Biochemist: Which surface of this antibiotic biosynthesis monooxygenase, from unclassified Gammaproteobacteria, are we covering with a nanobody?

Structural biologist: A patch of beta strands with an adjoining helix and loop. All structures and binding effects here are computed, not measured.

Biochemist: The target sequence is MTVVLEGYIRVPPNEIKTLRYKLQAHIEQTLDEESCLAFEVTQDDHDPGVFHVFEKFVDEEAFNAHQARIKVSEWGAVSKNVIRFYCKRREA

The starting nanobody, numbered sequentially rather than by an antibody scheme, is QVQLVESGGGSVQAGGSLRLSCAASGSTSSISVMGWFRQAPGKEREGVAALAISYGYTYYADSVKGRFTVSLDNAKNTVYLQMNSLKPEDTALYYCAAQDDDDWPTIILPDLKYWGQGTQVTVSA

Co-folded model of the target and the binder:
Amino acid sequence: MTVVLEGYIRVPPNEIKTLRYKLQAHIEQTLDEESCLAFEVTQDDHDPGVFHVFEKFVDEEAFNAHQARIKVSEWGAVSKNVIRFYCKRREA
Amino acid sequence: QVQLVESGGGSVQAGGSLRLSCAASGSTSSISVMGWFRQAPGKEREGVAALAISYGYTYYADSVKGRFTVSLDNAKNTVYLQMNSLKPEDTALYYCAAQDDDDWPTIILPDLKYWGQGTQVTVSA
Repeated sequence: MTVVLEGYIRVPPNEIKTLRYKLQAHIEQTLDEESCLAFEVTQDDHDPGVFHVFEKFVDEEAFNAHQARIKVSEWGAVSKNVIRFYCKRREA
Repeated sequence: QVQLVESGGGSVQAGGSLRLSCAASGSTSSISVMGWFRQAPGKEREGVAALAISYGYTYYADSVKGRFTVSLDNAKNTVYLQMNSLKPEDTALYYCAAQDDDDWPTIILPDLKYWGQGTQVTVSA
């Protein structure tokens, strides 16, 4: 069963510029993972500190492995003050 | 290591207000995020509001923005949910949930580590 995450992140105002720059590399690295089926991040049209996130992985194990990798990555280090709000669901 | 106890639920007419409390006990110094969730009969559990303890950020579901406010009393290790302008569709069992420092300030439903038993909120037309 595939795993879908949908939600948003909130970035502190003074960190938005830095994270936008680092976010592109994070997206590219995530999409290079064979078990990642979708990874979309879009800045909100009205609140520049909010980014909408859609992620899809082949299964729960793939999602858990992805989460473990980003925690020790450069993205993990620069995004430690980002607050993440997701709903996770399974799809056939 | 963390226990969460909700209180403050009850019955109210549409347009009314309620204030929910979530008292945390145990190893509370490690809590990084606390949130409020709800589940109506026959529906899936959904996130309502959350507060990142260390950073002071708050989030609200679109359905409750402008009506609900989450706040923290550090001295009592208690998180509150002030619910104003209540509607019948707000009727649900409301849960407090929390995550500790080992997992960044991230809320992933339904994966939060600590959950309370829930408090019923009923809003009549």

The first trial is P105M/L109R, in the binder's CDR3. What do the original residues touch?

Structural biologist: The starting design has no reliable placement, so its contacts are unknown. The pair is predicted to impair binding. Its placement is equally uncertain, leaving the loss unexplained.

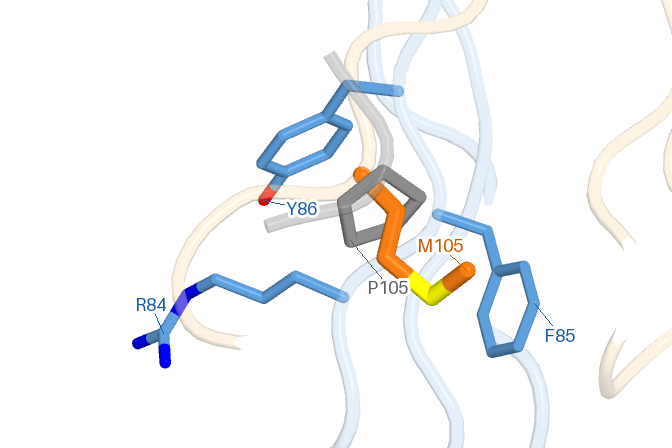
P105M near target Arg84, Phe85 and Tyr86, with old side chains gray, new ones orange and target residues blue. Here and below, any dashes link polar atoms that lie close in one sampled model; some don't hold up in repeat predictions, and the text doesn't count them.

Biochemist: What about Y57W/D102T/L109Q, spanning CDR2 and CDR3?

Structural biologist: Predicted affinity falls, again without a trustworthy pose to interpret.

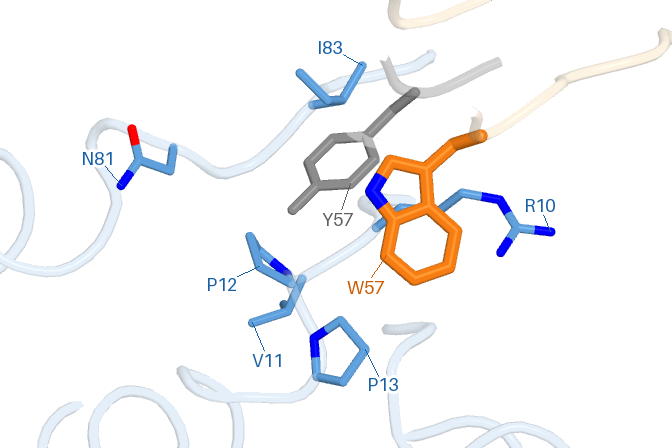
Y57W near target Arg10, Pro12 and Ile83.

Biochemist: And Y59I/P105E, in the same loops?

Structural biologist: A predicted loss. It trades a ring for a branched chain and adds a charge, but the interface remains unresolved.

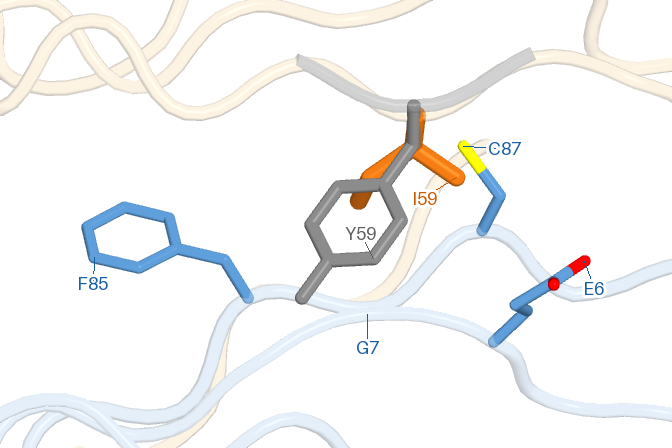
Y59I near target Glu6, Phe85 and Cys87.

Biochemist: A50K/T106V puts a charge in CDR2 and removes a CDR3 hydroxyl.

Structural biologist: Predicted binding is weaker, with no dependable contacts to say why. We keep the starting design.

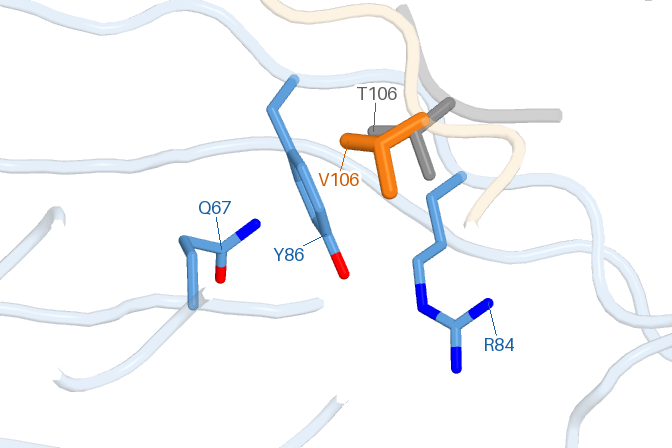
T106V near target Gln67, Arg84 and Tyr86.

Biochemist: How does T106I/L109D fare, also in CDR3?

Structural biologist: It brings a large predicted gain and becomes the current lead. A defined pose emerges: binder Ile106 nestles against target Leu5, Phe63, Tyr86, Cys87 and Lys88, while binder Asp109 forms a salt bridge with Lys88. Hydrophobic burial and charge pairing probably both help, though their shares are unknown.

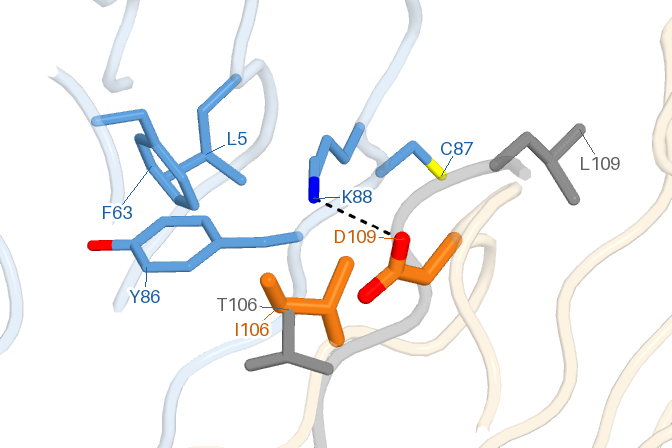
T106I/L109D with target Leu5, Phe63, Tyr86 and Lys88.

Biochemist: Now I108F/D111A. What do those CDR3 residues do?

Structural biologist: Ile108 rests on target Cys87 and shares a backbone hydrogen bond with Lys88. Asp111 pairs with target Lys88 and Arg90 but lies near the like-charged Glu60. Predicted affinity rises, making this the current lead. Phe108 only grazes Lys88, and Ala111 contacts Glu60, so relief of repulsion may outweigh the lost salt bridges. Elsewhere, binder Tyr55 gains a hydrogen bond to Arg84's backbone, Ile107 meets Cys87, and Trp104 exchanges Gly76 for Gln67.

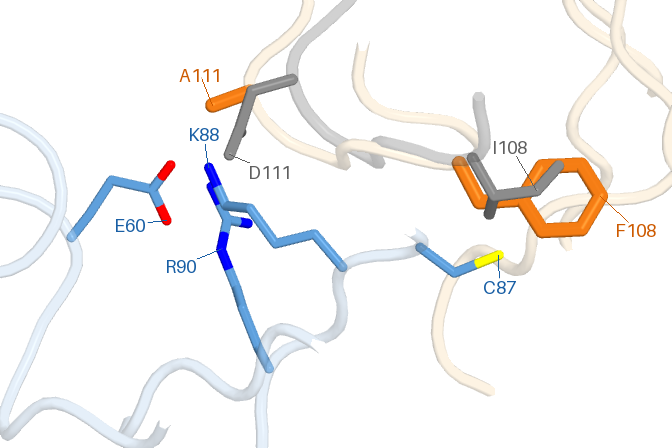
I108F/D111A with target Glu60, Cys87, Lys88 and Arg90.

Biochemist: What about Y55K/Y57F in CDR2?

Structural biologist: Besides that hydrogen bond, Tyr55 leans on target Ile83; Tyr57 lies against target Phe85. The pair is predicted to be deleterious. Phe57 retains its contact while Lys55 finds no stable partner, suggesting that losing Tyr55 is the cost.

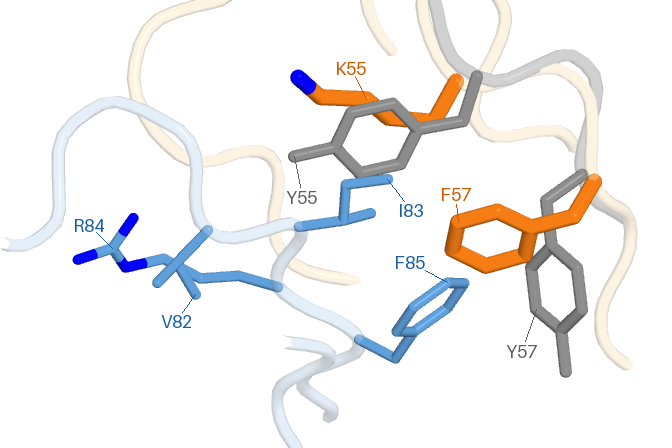
Y55K/Y57F with target Ile83, Arg84 and Phe85.

Biochemist: And Y57F/D101V?

Structural biologist: Tyr57 touches target Phe85, while Asp101 in CDR3 has no lasting contact. Predicted binding is much weaker. The pose shifts, moving Phe57 onto target Arg10 and Val11. Despite new contacts elsewhere, Tyr55 loses its hydrogen bond, Trp104 leaves Gln67 and Ile106 leaves Leu5. Val101 makes no lasting contact either, so any effect it has is probably indirect.

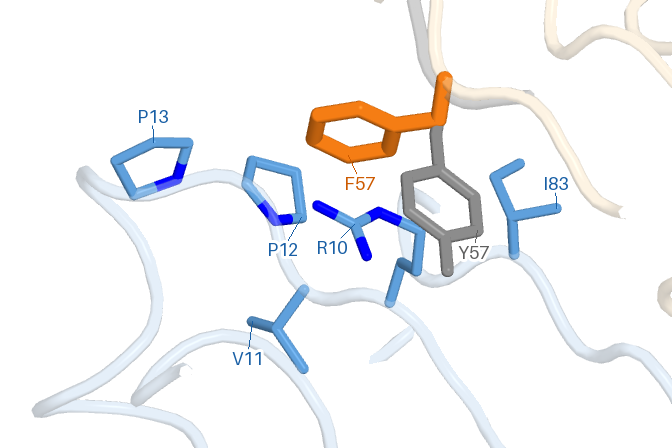
Y57F with target Arg10, Val11 and Ile83.

Biochemist: What does W104D/P105H replace in CDR3?

Structural biologist: Trp104 spreads across target Gln67, Ile70, Lys71 and Arg84, whereas Pro105 just brushes Arg84 and Tyr86. The result is a large predicted loss, with no reliable pose. A small, charged aspartate probably cannot replace the indole's broad surface.

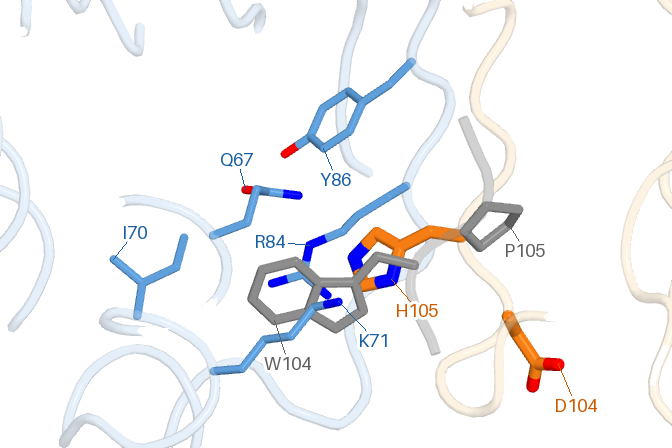
W104D/P105H with target Gln67, Ile70, Lys71 and Arg84.

Biochemist: Y55G/W104Y/A111D keeps a ring at 104 and restores an acid at 111.

Structural biologist: It alters Tyr55's hold on target Ile83 and Arg84, Trp104's broad contact, and Ala111 beside target Glu60. Predicted affinity falls sharply, and the placement becomes uncertain. An earlier lead held a pose with Asp111, so the aromatic substitutions are likelier causes.

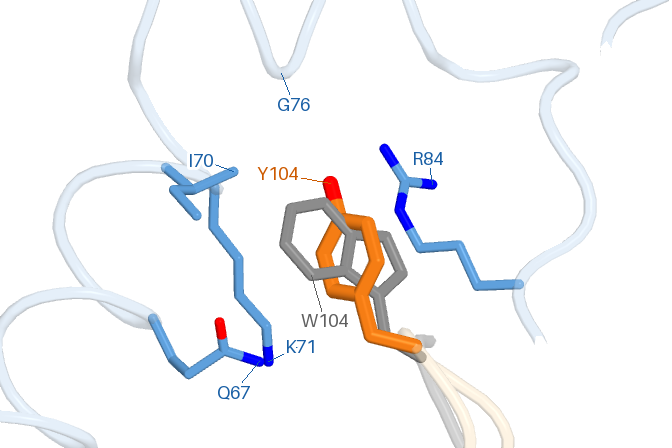
W104Y with target Gln67, Ile70, Lys71 and Arg84.

Biochemist: And D102H/W104I?

Structural biologist: Binder Asp102 has a salt bridge to target Lys71, which Trp104 also touches. The pair is predicted to impair binding severely, leaving no credible pose. Losing the charge pair could matter, and isoleucine, though hydrophobic, lacks tryptophan's reach.

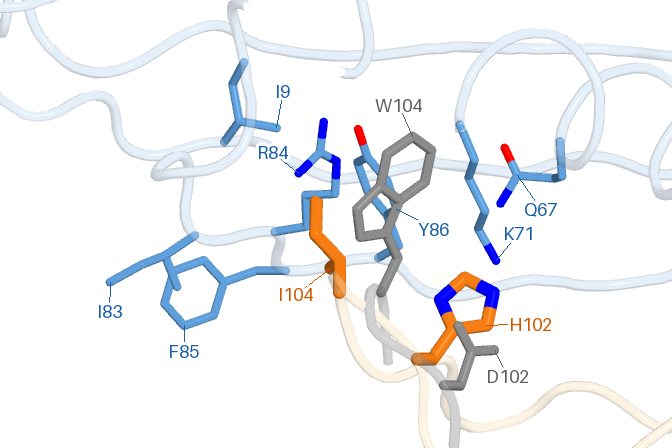
D102H/W104I with target Gln67, Lys71 and Arg84.

Biochemist: Next is Y55F/P110L.

Structural biologist: Tyr55 engages target Ile83 and Arg84; Pro110 in CDR3 sits against target Lys88 and Arg90. Predicted binding is far weaker, and the pose is unresolved. Either the missing hydroxyl or the loss of proline's rigidity could be responsible.

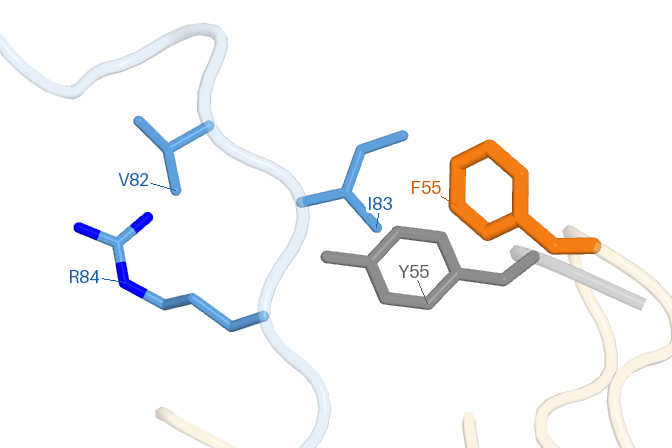
Y55F with target Val82, Ile83 and Arg84.

Biochemist: What happens with D102E/F108D?

Structural biologist: Asp102 pairs with target Lys71, and Phe108 skims target Lys88. This is predicted to be strongly deleterious, with no dependable placement. Glutamate preserves the charge and Phe108's contact is slight, so the contacts explain little. We stay with the I108F/D111A lead.

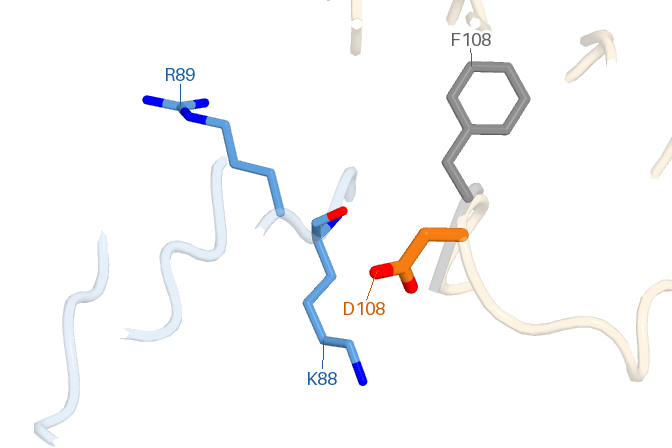
F108D with target Lys88 and Arg89.

Biochemist: How about Y57F/P105H/K113A?

Structural biologist: Tyr57 rests on target Phe85, Pro105 lightly touches Arg84 and Tyr86, and Lys113 in CDR3 has no steady partner. These are predicted to improve binding and join the current lead. In a shifted pose, Phe57 contacts target Tyr8, Arg10, Ile83 and Phe85, His105 lies against Arg84, and Ala113 remains unengaged. Binder Val33 and Ala52 reach Phe85, and Thr58's backbone hydrogen-bonds to Tyr8. That wider coverage may outweigh losing Tyr55's hydrogen bond and Trp104's contacts with Gln67 and Ile70. Y57F and P105H also appear in losing combinations, so context seems to matter.

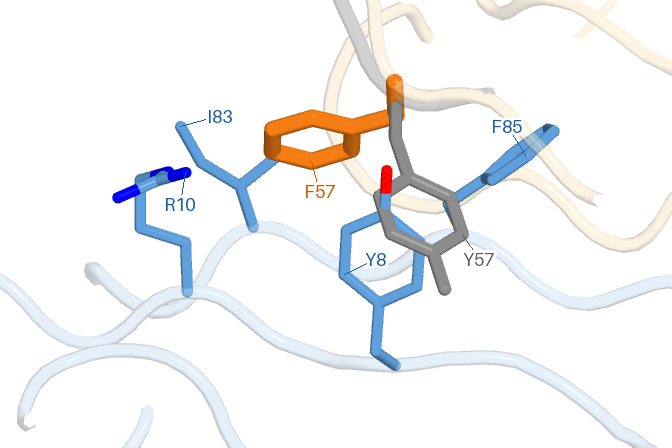
Y57F with target Tyr8, Arg10, Ile83 and Phe85.

Biochemist: L51I/I106V makes conservative substitutions in CDR2 and CDR3.

Structural biologist: Leu51 hardly reaches target Phe85. Ile106 now presses on that ring and forms backbone hydrogen bonds with Arg84 and Tyr86. Predicted affinity drops steeply. Both replacements preserve those contacts, and binder Ala50 and Tyr59 gain others, but Phe57 loses Tyr8 and Phe85, and Trp104 loses Ile83. Small shape changes may disturb neighboring packing.

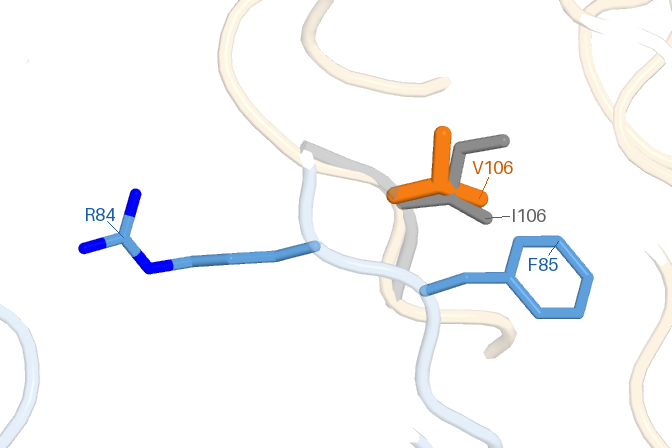
I106V with target Arg84 and Phe85.

Biochemist: And Y55H/F57I/I106N?

Structural biologist: Tyr55 touches target Ile83, Phe57 spans Tyr8, Arg10, Ile83 and Phe85, and Ile106 sits on Phe85. There is a large predicted loss and no reliable pose. Smaller or more polar side chains probably cover this hydrophobic patch poorly.

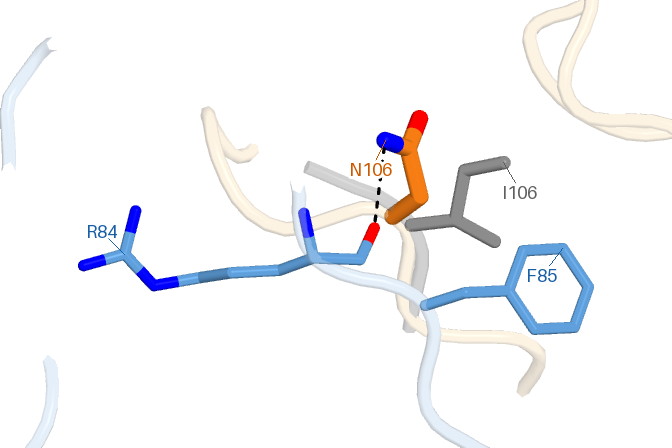
I106N with target Arg84 and Phe85.

Biochemist: Which design is best overall?

Structural biologist: The one carrying Y57F/P105H/T106I/I108F/L109D/D111A/K113A, with a confidently modelled interface and far stronger predicted binding than the start.

Its sequence is QVQLVESGGGSVQAGGSLRLSCAASGSTSSISVMGWFRQAPGKEREGVAALAISYGFTYYADSVKGRFTVSLDNAKNTVYLQMNSLKPEDTALYYCAAQDDDDWHIIFDPALAYWGQGTQVTVSA

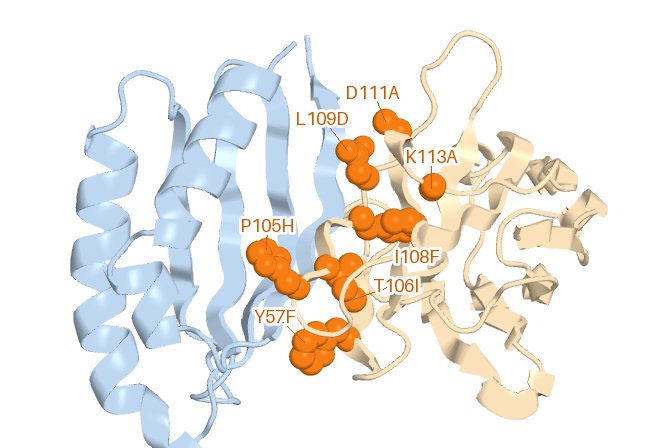
The final complex, with the target pale blue, the binder pale orange and substituted side chains as orange spheres.

Biochemist: So what does this target want?

Structural biologist: The predictions favor a CDR3 that runs along a target strand, with binder Trp104, Ile106 and Phe108 making backbone hydrogen bonds to Arg84, Tyr86 and Lys88, and Ile107 resting on the latter two. Target Ile83 and Phe85 suit hydrophobic cover from Ile106 and the aromatics Tyr55, Phe57, Tyr59 and Trp104, with Tyr59 also hydrogen-bonding to target Glu6. An acid at binder 109 pairs with target Lys88 and Arg90, although it lies near Glu60, where a small neutral residue at 111 seems preferable to another acid.

The predictions disfavor replacing Tyr55 or Trp104, and shrinking Ile106 or making it polar. Every trial combines substitutions, however, so these single-position preferences remain inferences.